# Nanobody substitutions against a putative transcriptional regulator from Pseudomonadota

Target sequence: MSKPSVPWCSVSATVDVISGKWKPTILYYLKDQPRRFNELRRLTPYITQRMLTLQLRALENDGIISRTVLGQVPPSVEYAITDRGLTLAPLLDQMGDWGEAYVRRSEEGAAREDATAPTSTAGSAAPRS

Starting nanobody, numbered sequentially along the chain: EVQLVESGGGLVQAGESLRLSCAASGSISGIGAMGWYRQPPGKQREGVAAIYRRDYTVYAESVKGRFAISKANAKNTVYLQMNSLRPEDTAVYYCKVNEDLRRYWGQGTQVTVSS

Nothing here was assayed: all structures and effects on binding are model predictions.

## CDR2 and the target's K31–P34 segment

For R53->G/R54->N, the predicted effect on binding is unfavorable. In CDR2, R53 lies against target K31–P34 and L86, while R54 forms a salt bridge with target D83 and a hydrogen bond to the I81 backbone. Glycine and asparagine only graze this surface, probably for lack of reach and charge. The starting sequence remains the parent, the best design so far.

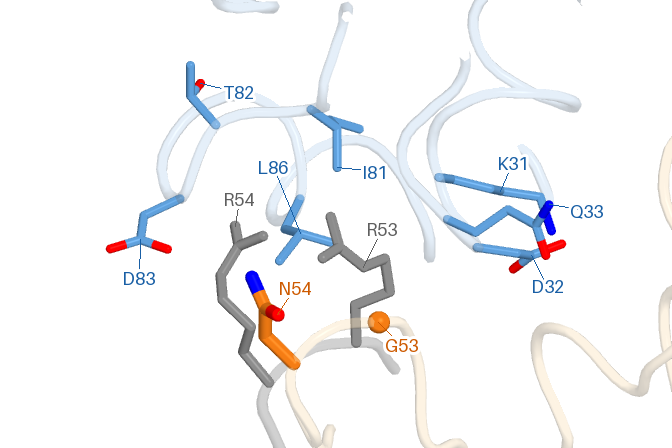
R53->G/R54->N near target K31, D32, I81 and D83, with old side chains gray, new ones orange and target residues blue. The close-ups each come from a single predicted structure, whose polar contacts are dashed; a bond that most other predictions lack is treated as absent in the text.

With R53->Y/N98->D in place, the target is predicted to be engaged better than by the parent. Y53 rests against target D32–P34 and I81. In CDR3, D98 trades a hydrogen bond to target D93 for a salt bridge with K31 and packing and hydrogen bonding with Y28, which may offset its closeness to acidic D32 and D93. Binder K96 switches its salt bridge from target D97 to D93. Both substitutions are carried forward.

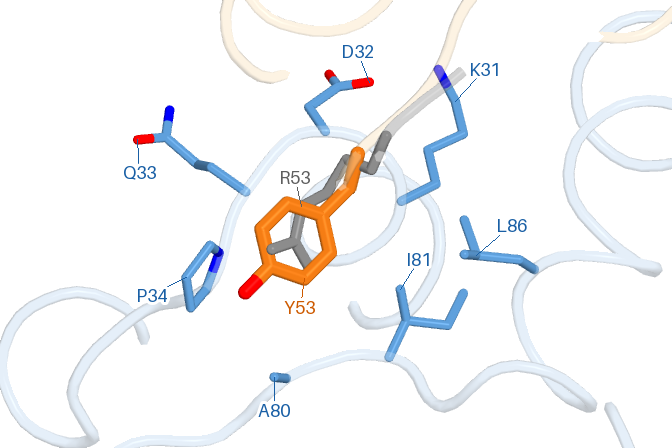
R53->Y beside target D32, Q33, P34 and I81.

Against the target, the Y52->V/L101->I form performs far worse than the parent in the model. Parent Y52 covers target A89, P90 and D93 and hydrogen-bonds to D93, while L101 in CDR3 sits against target T25, Y28 and Y29. The β-branched replacements may fit poorly, but no reliable complex emerges to show how.

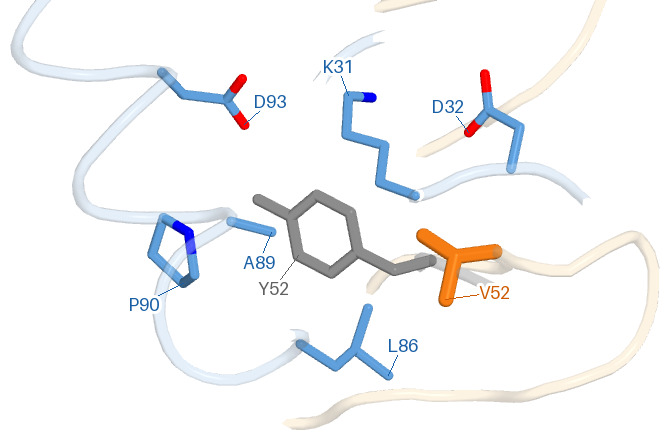
Y52->V near target A89, P90 and D93.

Predicted affinity following A33->I/Y53->F is much lower. In CDR1, I33 packs against target K31 and D32 but lacks the backbone hydrogen bond that A33 makes to D32. F53 keeps the tyrosine's neighbors, so bulk at position 33 is a plausible cause, although the missing hydroxyl could also matter.

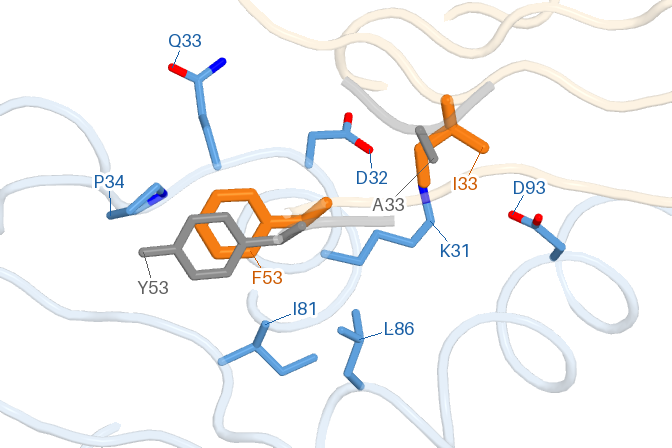
A33->I/Y53->F near target K31, D32, Q33 and P34.

Relative to the parent, Y53->M/L101->P is predicted to give a far poorer binder. M53 exchanges target P34 and I81 for K31 and L86. P101 makes no lasting contact, and binder D98 loses its hold on target Y28, suggesting that proline disturbs the surrounding loop.

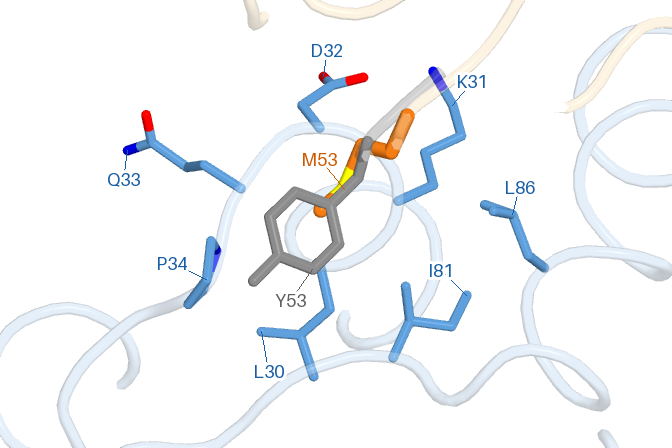
Y53->M beside target K31, D32, Q33 and L86.

## CDR3 and the target helices

For D98->S/R103->Y, the computed verdict on binding is strongly unfavorable. S98 gives up the salt bridge to target K31 and the contacts with Y28. In CDR3, Y103 still reaches target Y28 and G96 but loses the arginine's salt bridges to D97 and E100 and its hydrogen bonds to the D93 and G96 backbone. Each substitution removes a charge that complements the target.

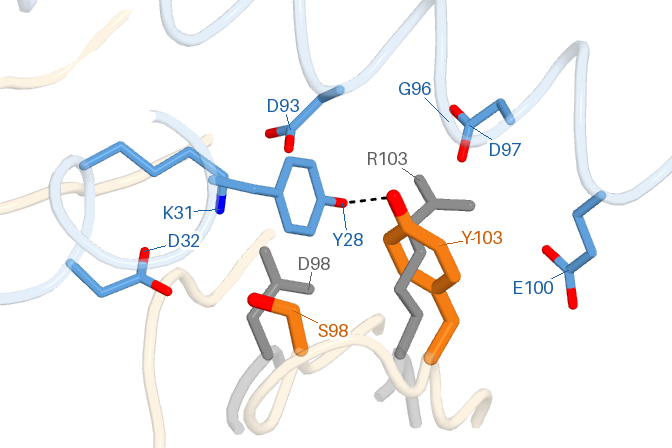
D98->S/R103->Y near target Y28, K31, D97 and E100.

With K96->Y/D100->E in place, modelled engagement is far weaker than the parent's. Uncharged Y96 cannot replace the salt bridge to target D93. E100 in the binder keeps the aspartate's charge yet only brushes target Y29 and R35, losing the R35 salt bridge. The binder shifts, bringing its R103 near like-charged target K31, so geometry appears to matter alongside charge.

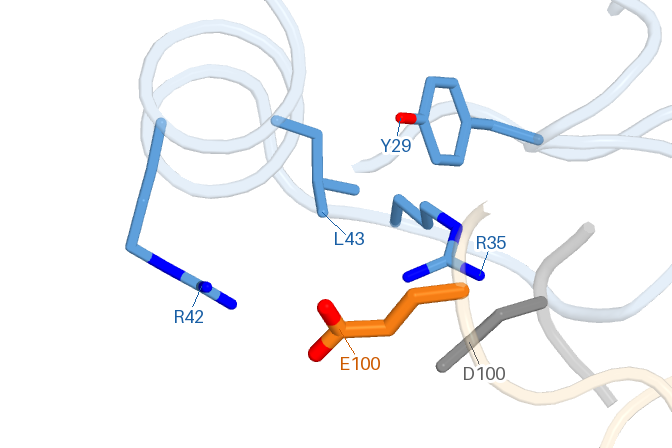
D100->E near target Y29, R35 and L43.

The K96->S/L101->K form is predicted to perform far worse than the parent. It has no dependable binding pose. Serine presumably forfeits the pairing with target D93, while lysine brings a charge to the patch at target T25, Y28 and Y29 that leucine occupies.

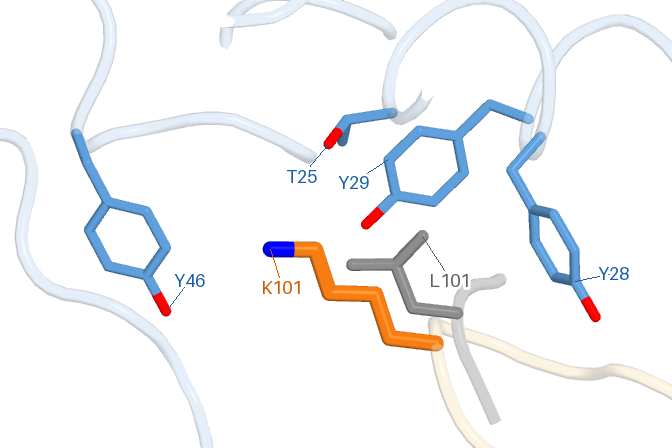
L101->K, laid onto the parent's pose, near target T25, Y28 and Y29.

Computed affinity following K96->R/D98->F is lower. R96 still forms a salt bridge, now with target D97 rather than D93, and framework Y37 no longer packs against D97. F98 leans on target D93 and abandons K31 and Y28, a likely cost of replacing an acid with a nonpolar ring.

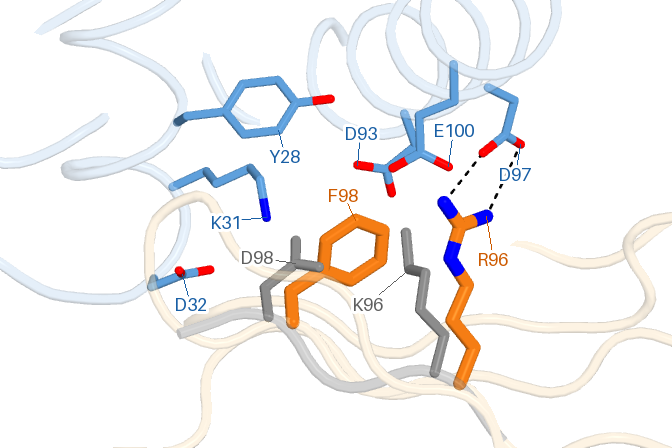
K96->R/D98->F near target Y28, K31, D93 and D97.

## CDR2 and CDR3 around target D93 and Y28

Compared with the parent, Y52->F/R103->Y is expected to leave a much poorer binder. The model cannot place it with confidence. Chemically, it lacks both the hydroxyl that bonds to target D93 and the positive charge that pairs with D97 and E100.

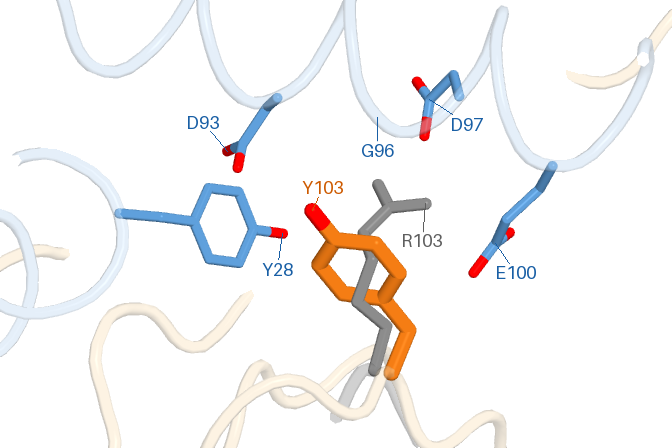
R103->Y, laid onto the parent's pose, near target Y28, D97 and E100.

For Y52->I/L101->F, the binding prediction is strongly unfavorable. Isoleucine offers neither a ring for target P90 nor a hydroxyl for D93, and phenylalanine adds bulk where leucine meets target Y28 and Y29. The pose is too uncertain to show which matters.

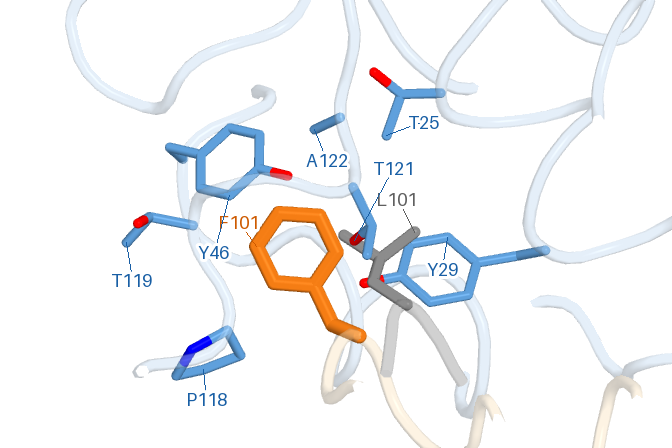
L101->F with target T25, Y29 and Y46.

With Y52->I/Y56->R in place, the target is predicted to be engaged far less well than by the parent. Beyond the loss of Y52, a flexible, charged side chain replaces the CDR2 ring that lies on target L86 and T87. No trustworthy pose is found, so the role of R56 is unresolved.

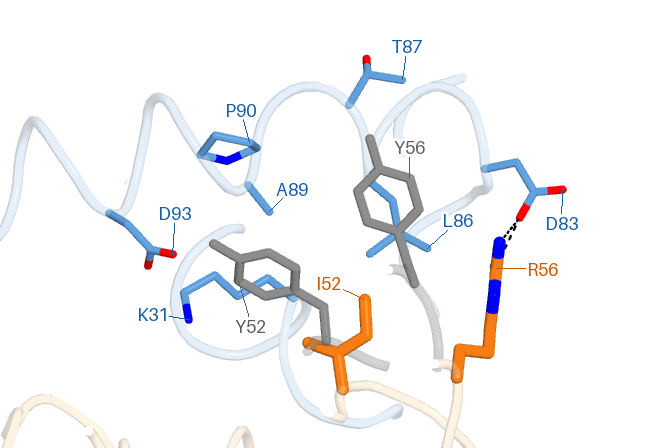
Y52->I/Y56->R near target L86, T87, P90 and D93.

In the model, the Y53->E/L101->D form performs far worse than the parent. E53 touches only target P34 and L86, and D101 only Y29. The binder moves, and its A33 hydrogen bond, K96 salt bridge and D98 packing are lost. Acids probably suit neither packing site, particularly with target D32 near position 53.

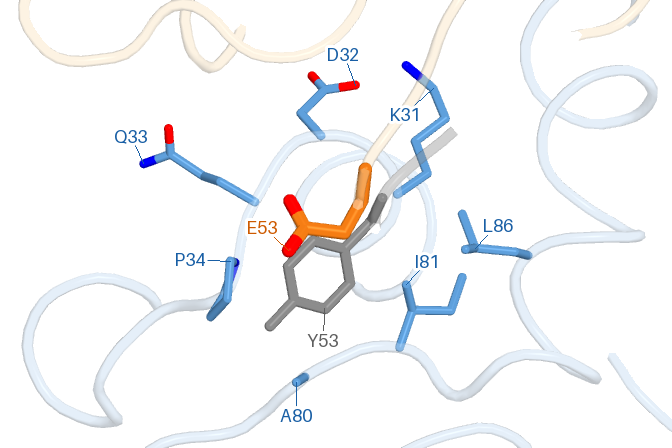
Y53->E near target D32, P34 and L86.

Affinity following A33->Y/R103->L is predicted to be much lower. Y33 reaches target D93 but loses the backbone hydrogen bond to D32. Nonpolar L103 scarcely meets target Y28 and E100 and retains none of the arginine's salt bridges or hydrogen bonds. Either loss could contribute.

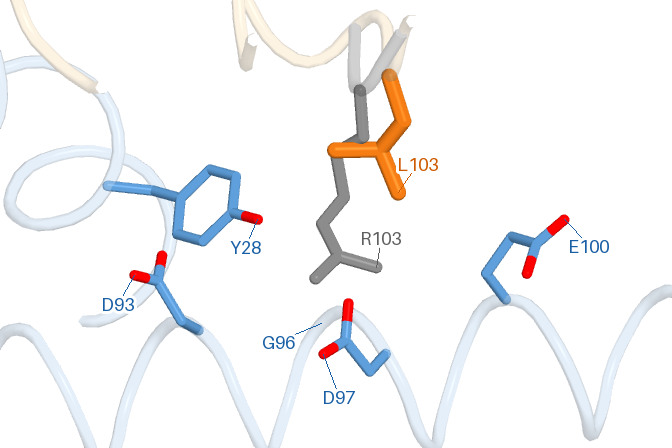
R103->L near target Y28, D97 and E100.

## CDR1, CDR2 and the surface around target K31 and P90

Against the parent, I28->T/V58->F is predicted to yield a better binder. Binder position 28, in CDR1, makes no persistent contact with either side chain. In CDR2, F58 packs on target P90 as valine does, and an aromatic face may cover the proline ring better, although its effect is not isolated. Binder D98 loses its hydrogen bond to target Y28. This design becomes the parent.

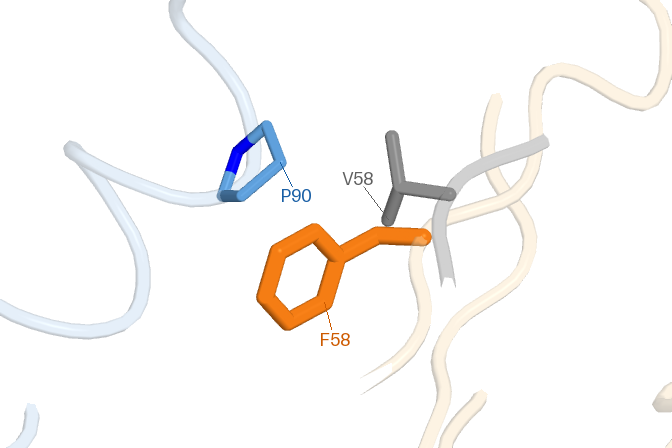
V58->F against target P90.

For Y52->F/L101->F, the modelled effect on binding is strongly unfavorable. F101 retains the leucine's contacts with target T25, Y28 and Y29. F52 stays on target A89, P90 and D93 but loses the D93 hydrogen bond and a contact with K31. This suggests that the hydroxyl matters, though a poorer fit of F101 cannot be excluded.

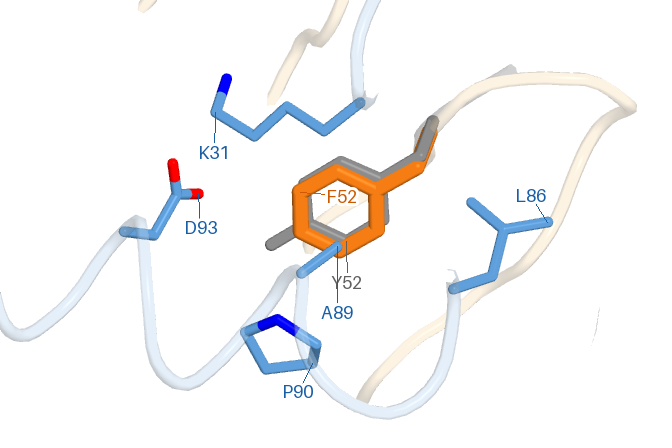
Y52->F near target K31, P90 and D93.

With A33->S/F58->Y in place, predicted engagement is better than the parent's. S33 keeps the backbone hydrogen bond to target D32, and its small hydroxyl side chain adds bonds to K31 and D32. Y58 remains on target P90, and binder D98 regains its hydrogen bond to target Y28. The added polar contacts plausibly explain the gain, and both substitutions are kept.

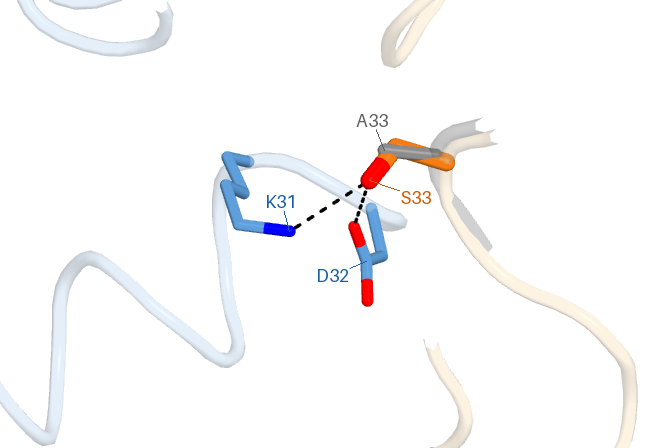
A33->S beside target K31 and D32.

## The complete interface

The best design carries I28->T/A33->S/R53->Y/V58->Y/N98->D. It is predicted to bind far better than the starting nanobody, and its interface is modelled with confidence.

Final sequence: EVQLVESGGGLVQAGESLRLSCAASGSTSGIGSMGWYRQPPGKQREGVAAIYYRDYTYYAESVKGRFAISKANAKNTVYLQMNSLRPEDTAVYYCKVDEDLRRYWGQGTQVTVSS

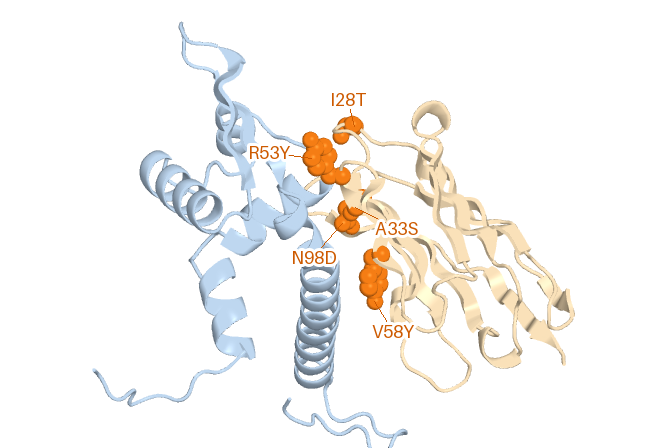
The final complex, with the target pale blue, the binder pale orange and side chains that differ from the start as orange spheres.

Because substitutions come in pairs, preferences at single positions are inferences. The predictions favor tyrosines across CDR2: Y52 on target A89 and P90 with its hydroxyl bonded to D93, Y53 against D32–P34 and I81, Y56 on L86 and T87, and Y58 on P90. Binder position 33 appears to need a small side chain, preferably serine, facing target K31 and D32. Position 101 is best served by leucine against target T25, Y28 and Y29.

The predictions also favor matched charges. Binder R54 pairs with target D83, K96 with D93, and R103 with D97 and E100, while binder D98 and D100 meet target K31 and R35. Framework Y37 and W105 add hydrogen bonds to target D97 and E100.

The changes to avoid, on these predictions, are replacing Y52 or L101, placing a large residue at 33 or an acid at 53, and removing the charges at 54, 96, 98 or 103. Even the charge-preserving K96->R and D100->E occur only in designs predicted to bind less well.